# Mutating a nanobody against pterocarpan synthase 1

The starting design was a 120-residue nanobody set against strands and loops of pterocarpan synthase 1 from soybean (Glycine max). All structures and outcomes here are computed predictions, untested by experiment.

Target: TYYSSLTPTLLGFREEQFTHLHFFFHDVVTGPKPSMVFIAEPNGKAKDALPFGTVVAMDDPLTVGPEQDSKLVGKAQGIYTSISQEEMGLMMVMTMAFTDGDFNGSTISVLGRNMIMSEPVREMAIVGGTGAFRFARGYAQARFYSVDFTKGDAIVEYDVFVNHY

Starting binder: EVQVVESGGGLVQPGGSLRLSCAASGFTTPFSLLILGWYRQAPGNQHERVAIIWPNGSTDYPDSVKGRFTISRDNAKNTGYLQMNSLKSEDTAVYYCAAMDFWEGHKTYWGQGTQVTVSS

The two are predicted to dock like this:
């Protein structure tokens, strides 16, 4: 038999927990260590064409406050890609890996449609995690916070609501 | 050729109002996808952010102008606006429009500036 039954006790589950995480996500374009890179772009850009099919790889710092020198709590690592032919909309495929506090060494996995043109608050699914977030479920909400026109850096505020054991 | 051109500056009395315009042209990316902003610089000072508007309509203002200034955009005319009300002498500066093309490597294009003078 290639399977067997398990119980939460055998997996070491604790009482179900609900956690709210709040942090700021930084797309850093300039300087000695940019946090994102375009890895695929559409061919032949016509005037007024949407950037459908653009792919960006990221390793974006997550911080307690919006300030450039605010305390680092983790990294968002993965890709985002333009996936709509009708408007500017993104698919986010990323892991948020925490490096501070009670969740140091744990990750959450985010998969979601991020309609930045039409939705002030974008909600994306938590599809799992590791460490303290094994079997995690929940959602993340993203909002633009600010942009630095001199550097081109963008800051996005995240509220993450996660159920875990 | 990408161009960002401000207009609408001038001399105004304290407590008065002024509306600046920002005309954008020559972008490959549709105007509706650009992030627009207004910055200002008084003599001897560094650039100060005044207003930002994102493609989704979200806005941001520093405390110094919040409640008095309003950024907006007219995507059909490829034009952004800054409505400045309750003007103070401290608002005297050269005002620069900026457009950031996130989809062209986060490039920012600046206008040449328009002078706003608040004087009794």
């Amino acid at each position: 038999t290639y399977y067997s039954s398990l119980t939460p006790t055998l997996l070491g589950f604790r009482e179900e927990q609900f956690t709210h995480l709040h942090f700021f996500f930084h797309d850093v374009v300039t300087g000695p260590k940019p946090s994102m890179v375009f890895i695929a772009e559409p061919n032949g850009k016509a005037k007024d064409a949407l950037p459908f099919g653009t792919v960006v790889a990221m390793d974006d710092p997550l911080t307690v406050g919006p300030e450039q020198d605010s305390k680092l709590v983790g990294k968002a690592q993965g890709i985002y890609t333009s996936i709509s032919q009708e408007e500017m909309g993104l698919m986010m495929v990323m892991t948020m890996a925490f490096t501070d506090g009670d969740f140091n060494g744990s990750t959450i996995s985010v998969l979601g449609r991020n309609m930045i043109m039409s939705e002030p608050v974008r909600e994306m699914a938590i599809v799992g995690g590791t460490g303290a977030f094994r079997f995690a479920r929940g959602y993340a909400q993203a909002r633009f916070y600010s942009v630095d026109f001199t550097k081109g850096d963008a800051i996005v505020e995240y509220d993450v609501f996660v159920n875990h054991y | 050729e990408v161009q960002v051109v401000e207009s609408g500056g001038g001399l105004v009395q304290p407590g008065g109002s002024l509306r600046l315009s920002c005309a954008a042209s020559g972008f490959t990316t549709p105007f509706s996808l650009l992030i627009l902003g207004w910055y200002r610089q008084a003599p001897g000072n560094q650039h100060e952010r005044v207003a930002i508007i994102w493609p989704n309509g979200s806005t941001d203002y520093p405390d110094s102008v919040k409640g008095r200034f309003t950024i907006s955009r007219d995507n059909a005319k490829n034009t952004g606006y800054l409505q400045m009300n309750s003007l103070k002498s401290e608002d005297t500066a050269v005002y620069y429009c900026a457009a950031m093309d996130f989809w062209e490597g986060h490039k920012t294009y600046w206008g040449q500036g328009t002078q706003v003078t608040v004087s009794s």

Numbering runs sequentially along each chain, without an antibody scheme. Binder Ile35, Tyr39, Ile52, Ala98, Met100, Thr108 and Trp110 gathered around target Phe149. In CDR2, Trp54 lay along the target strand from Phe144 to Val147, and Asn56 hydrogen-bonded to the backbone of target Ile116 and Glu119. Leu33 of CDR1 and Trp103 of CDR3 both met target Met88, while binder Glu104 formed a salt bridge with target Lys45.

## W54Y + N56D

After W54Y + N56D, predicted binding was greatly reduced. The mutations altered the ring on the target strand and replaced an amide with a carboxylate, which cannot donate hydrogen bonds. The mutant could not be placed reliably, so no new contacts explained the loss. The starting design remained the working design.

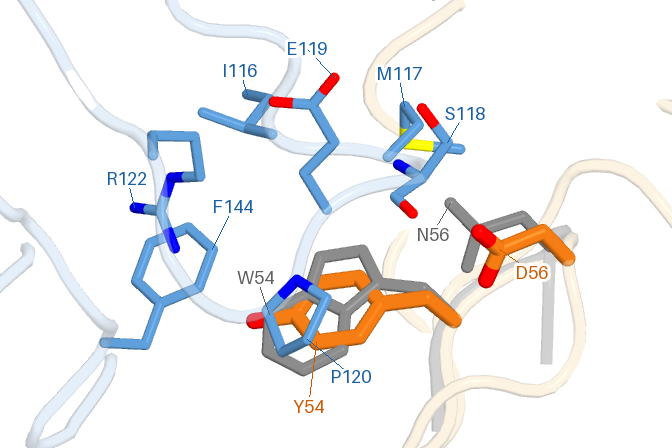
W54Y + N56D near target Ile116 to Pro120 and Phe144, with old side chains gray, new ones orange and target residues blue. In every panel, a dashed line is a polar contact in that particular model; some don't hold up in repeat predictions, and the text doesn't count them.

## A98Y + W103A

A98Y + W103A left the modelled hold far looser and was discarded. Binder Ala98 had touched target Phe149, and Trp103 had covered target Pro51, Met88, Leu90 and Ile116. Crowding at the first site and lost burial at the second were both plausible, but no dependable pose emerged to distinguish them.

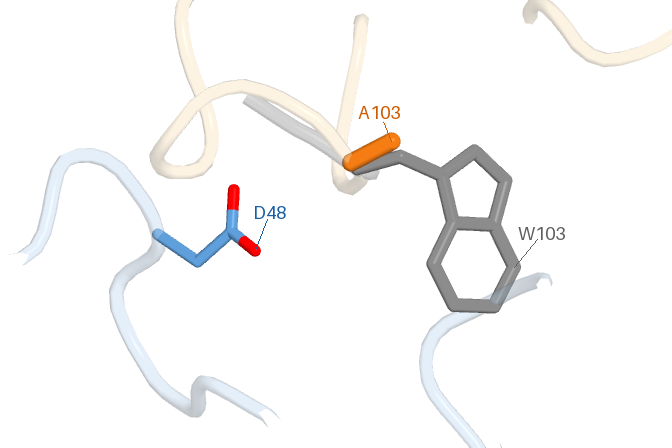
W103A, shown with target Asp48.

## L33Y + T108S

After L33Y + T108S, the binder was predicted to bind slightly more tightly, and this mutant became the working design. Binder Tyr33 kept leucine's contacts with target Met88 and Met117 and also reached Leu50 and Glu87. Binder Ser108, like threonine, touched target Phe149 and hydrogen-bonded to its backbone. The ring's longer reach may have helped, though neither mutation was tried alone.

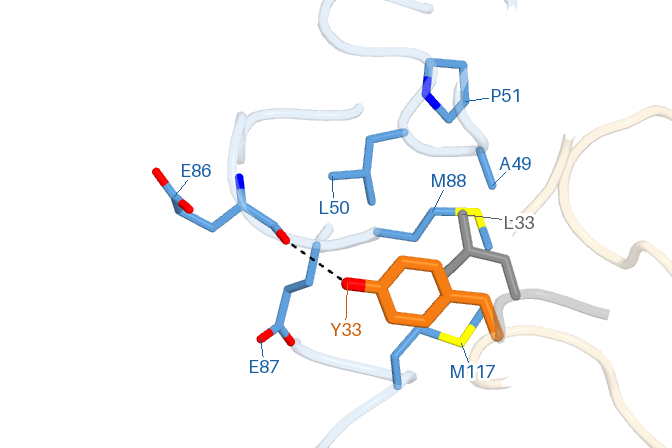
L33Y among target Leu50, Glu87, Met88 and Met117.

## I52Y + N56V

I52Y + N56V impaired predicted binding and was not kept. Binder Tyr52 gave up isoleucine's contact with target Val147, kept Phe149, and gained Ser146 and a hydrogen bond to the Tyr145 backbone. Binder Val56 stayed against target Ser118 to Pro120 but lacked asparagine's hydrogen bonds. The pose also shifted, which obscured the cause.

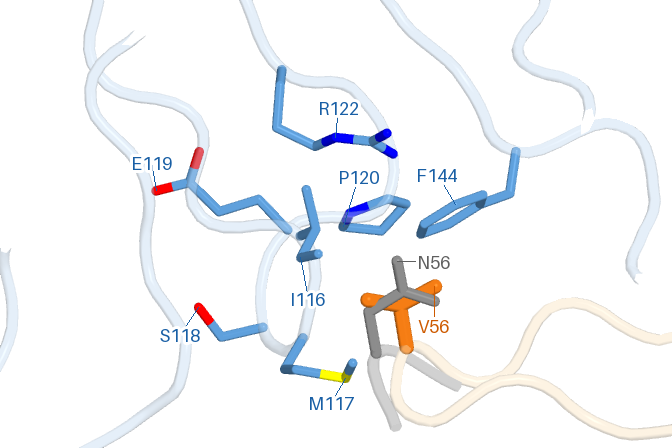
N56V beside the target loop from Ile116 to Pro120.

## Y33L + W103Y

In this binder, Y33L + W103Y reduced computed binding, so the working design stood. The restored Leu33 made no lasting contact. Binder Tyr103 met target Glu87 and Met88, hydrogen-bonding to the latter's backbone, but lost tryptophan's contacts with Pro51, Ser82 and Leu90. The binder moved, perhaps because both side chains now covered less of this largely nonpolar patch.

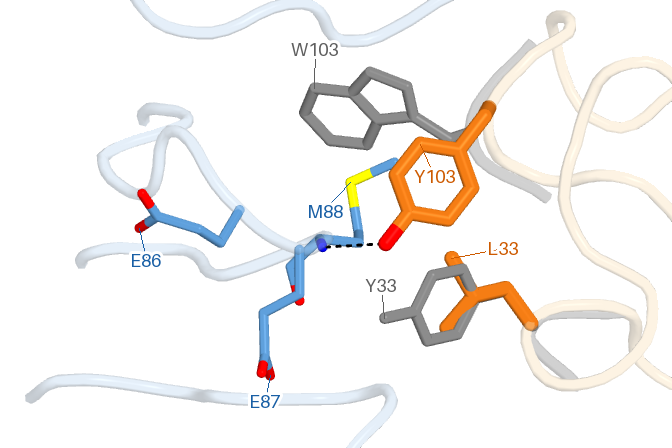
Y33L + W103Y with target Glu86, Glu87 and Met88.

## W54F

With W54F, predicted binding improved, and the mutation was carried forward. Binder Phe54 retained target Phe144, Ser146 and Val147 and let go of Tyr145. Hydrogen bonds appeared from binder Tyr39 to the target Phe149 backbone and between binder Asp60 and target Ser146. The smaller ring may have let its neighbors settle closer.

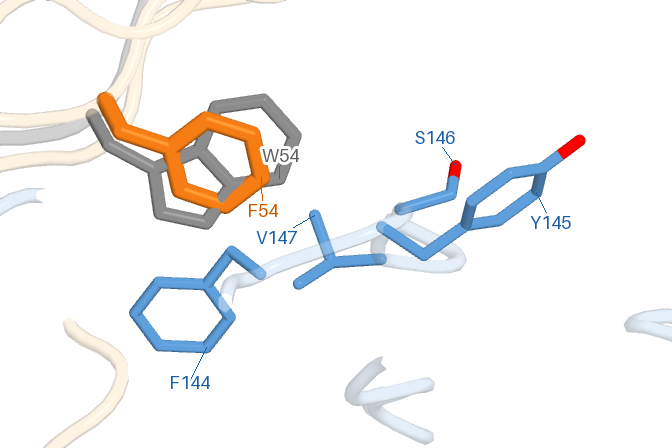
W54F against the target strand from Phe144 to Val147.

## N56F

N56F left the modelled hold about as it was and was not adopted. Binder Phe56 traded the hydrogen bonds to target Ile116 and Glu119 for a ring resting on Glu119, Pro120 and Phe144. The hydrogen bonds just gained by binder Tyr39 and Asp60 also disappeared. New nonpolar contacts apparently offset these losses.

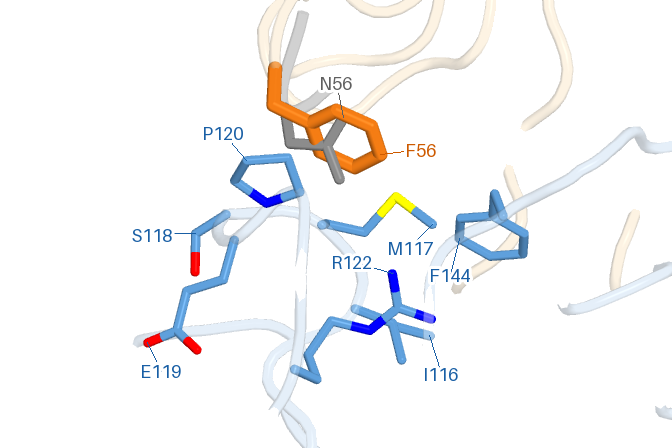
N56F near target Ile116, Glu119, Pro120 and Phe144.

## Y33F + N56D

After Y33F + N56D, the binder was expected to bind more loosely, and both mutations were dropped. Binder Phe33 kept target Met117 and exchanged Met88 for Glu87. Binder Asp56 lost asparagine's hydrogen bonds and touched only target Pro120. A negative charge may suit the backbone carbonyls and nearby target Glu119 poorly, although the missing tyrosine hydroxyl could also have mattered.

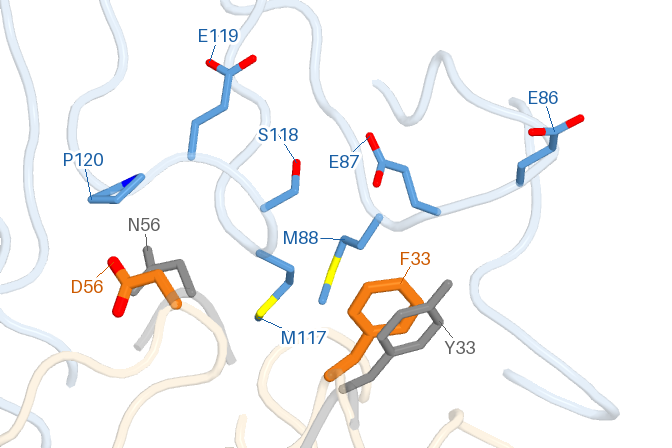
Y33F + N56D with target Glu87, Met88 and Met117 to Pro120.

## W103Y

W103Y, informative as a lone mutation, impaired predicted binding and was rejected. In the working design, Trp103 now contacted target Leu50, Met88, Leu90, Ile116 and Met117. Tyrosine kept only Met88, adding a hydrogen bond to its backbone. The pose shifted, and binder Tyr33 lost target Met88 and Met117. A polar hydroxyl was probably a poor match for this hydrophobic patch.

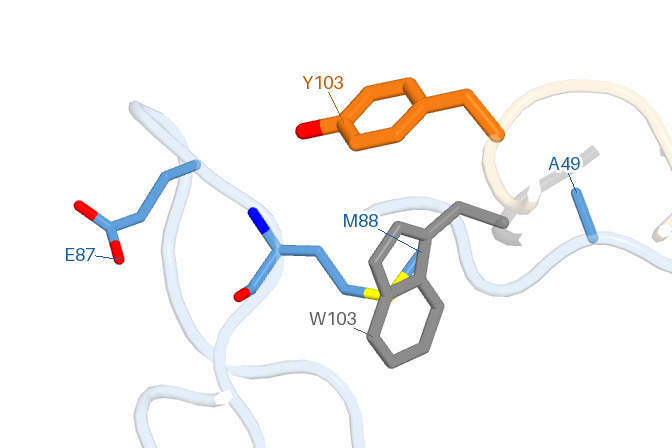
W103Y near target Ala49, Glu87 and Met88.

## G37M + W103Y

In this binder, G37M + W103Y lowered modelled binding and was set aside. Binder Gly37 had only grazed target Phe149, whereas Met37 met target Ser146 in a different pose. Binder Tyr103 again kept only target Met88 of tryptophan's partners, with a main-chain hydrogen bond to target Ala49. Since W103Y was unfavorable alone, methionine's effect remained unclear.

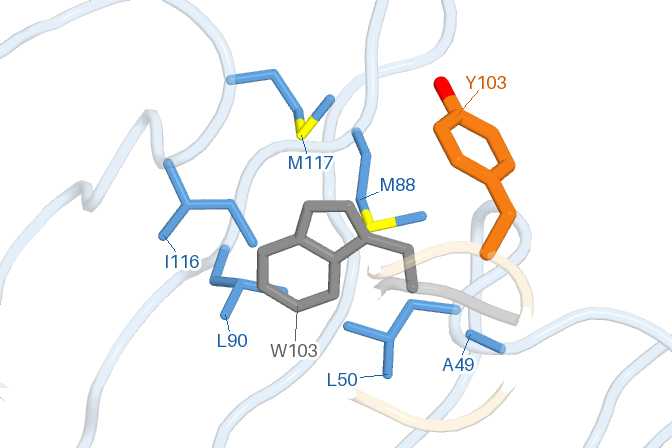
W103Y among target Ala49, Leu50, Met88, Leu90, Ile116 and Met117.

## E104Q

Following E104Q, predicted binding improved, and the mutant became the working design. Binder Glu104 had by now lost its salt bridge and merely brushed target Asp48 and Ala49; glutamine brushed Ala49. Binder Asn56 and Phe102 gained contacts with target Met117. The local contacts explained little, but removing a negative charge near target Asp48 may have eased repulsion.

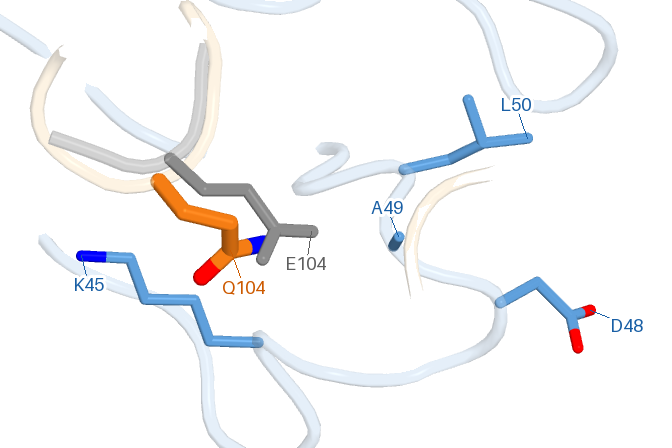
E104Q beside target Lys45, Asp48 and Ala49.

## T29S

T29S left the computed hold essentially unchanged, and threonine stayed. Binder Thr29 had scarcely reached target Met88, and serine made no consistent contact. Losing a methyl group at the rim of the interface seemed to matter little.

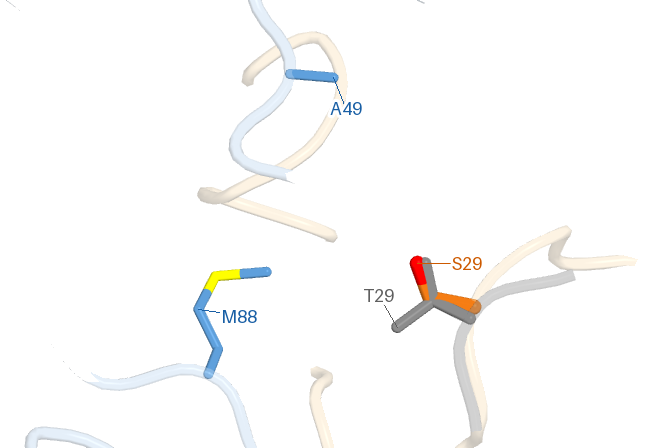
T29S with target Ala49 and Met88.

## W103L + H106R

After W103L + H106R, the binder was predicted to bind more tightly, and both mutations were kept. Binder Leu103 retained target Met88 and Met117 and exchanged tryptophan's other partners for Ala49 and Leu50. Binder Arg106 preserved histidine's contacts with target Val29 and Gly152, including the hydrogen bond to the Gly152 backbone, and added a salt bridge to target Asp27. Either the charge pair or the compact nonpolar leucine could have driven the gain.

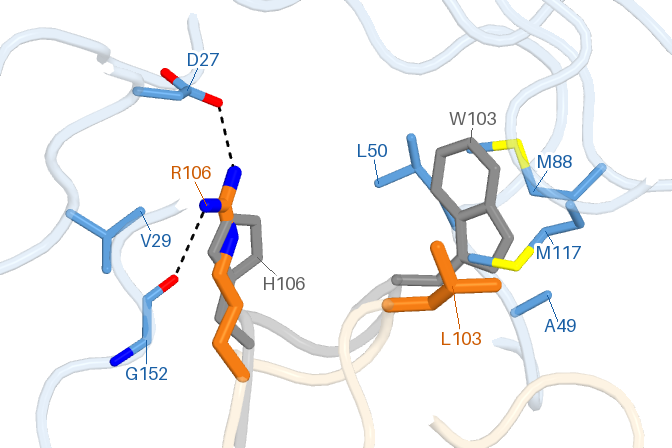
W103L + H106R with target Asp27, Val29, Leu50, Met88, Met117 and Gly152.

## Q104R

Q104R, which introduced a positive charge, hardly moved predicted binding and was not retained. Binder Gln104 had lightly touched target Lys47, and arginine was similarly loose against target Lys45 and Ala46. Together with E104Q, this suggested that shedding the negative charge mattered more than any particular contact.

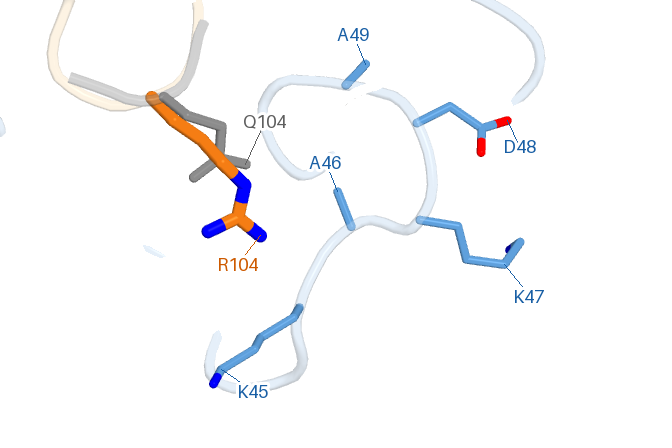
Q104R along target Lys45 to Ala49.

## I35Y + R106W

In this binder, I35Y + R106W sharply reduced modelled binding and was discarded. Binder Trp106 touched target Val29, Val147 and Ala154 but forfeited the Asp27 salt bridge and Gly152 hydrogen bond. Binder Tyr35 added target Phe144 to isoleucine's contacts, while binder Phe102 lost it. Missing polar bonds, crowding by the new rings, or both may have been responsible.

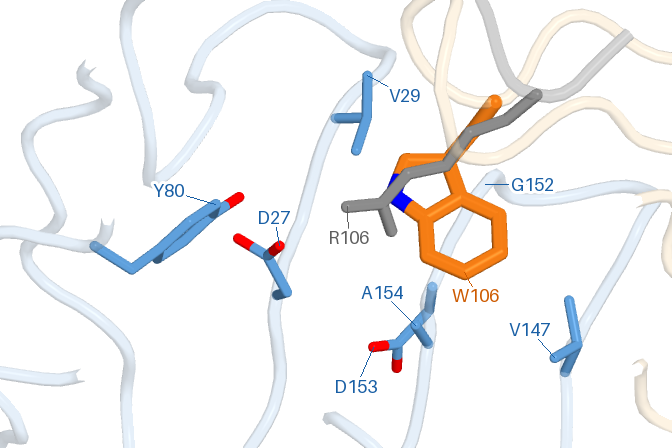
R106W among target Asp27, Val29, Val147, Gly152 and Ala154.

## S32R + N56A

With S32R + N56A, predicted binding improved, and the pair was carried forward. Neither serine nor arginine at binder position 32 made a stable contact. Binder Ala56 still lay against target Ser118, Glu119 and Pro120, without asparagine's hydrogen bonds. The contacts did not explain the gain, but those bonds appeared dispensable.

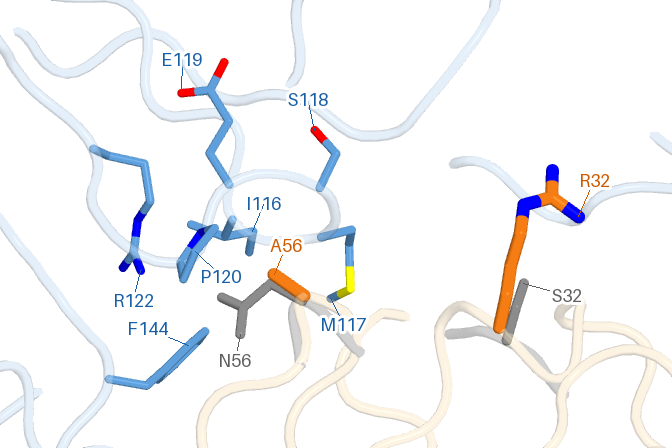
S32R + N56A with target Ile116 to Pro120.

## The final design

The best design carried S32R + L33Y + W54F + N56A + W103L + E104Q + H106R + T108S. It was predicted to bind far better than the start, with a confidently modelled interface.

Final binder: EVQVVESGGGLVQPGGSLRLSCAASGFTTPFRYLILGWYRQAPGNQHERVAIIFPAGSTDYPDSVKGRFTISRDNAKNTGYLQMNSLKSEDTAVYYCAAMDFLQGRKSYWGQGTQVTVSS

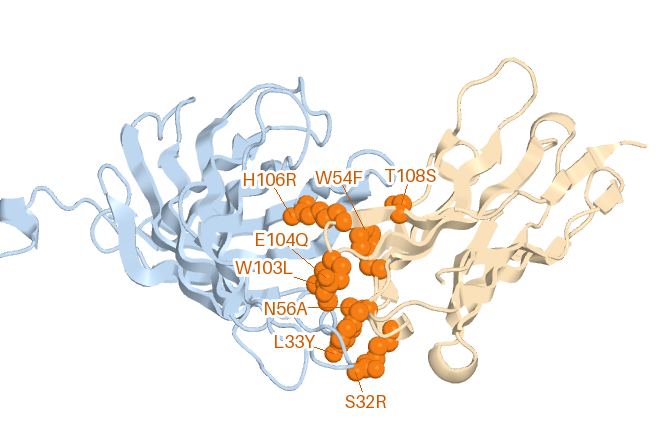
The final complex, with the target pale blue, the binder pale orange and the mutated side chains as orange spheres.

## What the target wants from a binder

The predictions favored a largely hydrophobic cradle for target Phe149, built from binder Ile35, Tyr39, Ile52, Ala98, Met100 and Trp110, with Ser108 hydrogen-bonding to its backbone. On the adjoining target strand, they preferred phenylalanine to tryptophan at binder position 54, with binder Asp60 bonding to target Ser146.

Around target Met88 and Met117, they favored aromatic or nonpolar cover from binder Tyr33, Pro55, Phe102 and a leucine or tryptophan at 103. Binder Arg106 supplied a polar anchor to target Asp27, Tyr80 and Gly152, although its contribution was never isolated. Binder position 104 did best without a negative charge, and position 56 accepted neutral residues as different as alanine, asparagine and phenylalanine.

The clearest binder residues to avoid were tyrosine at 103 and glutamate at 104. The predictions also cautioned against aspartate at 56, alanine at 103, tryptophan at 106 and tyrosine at 35, 52, 54 or 98, though each of these was seen only alongside another mutation.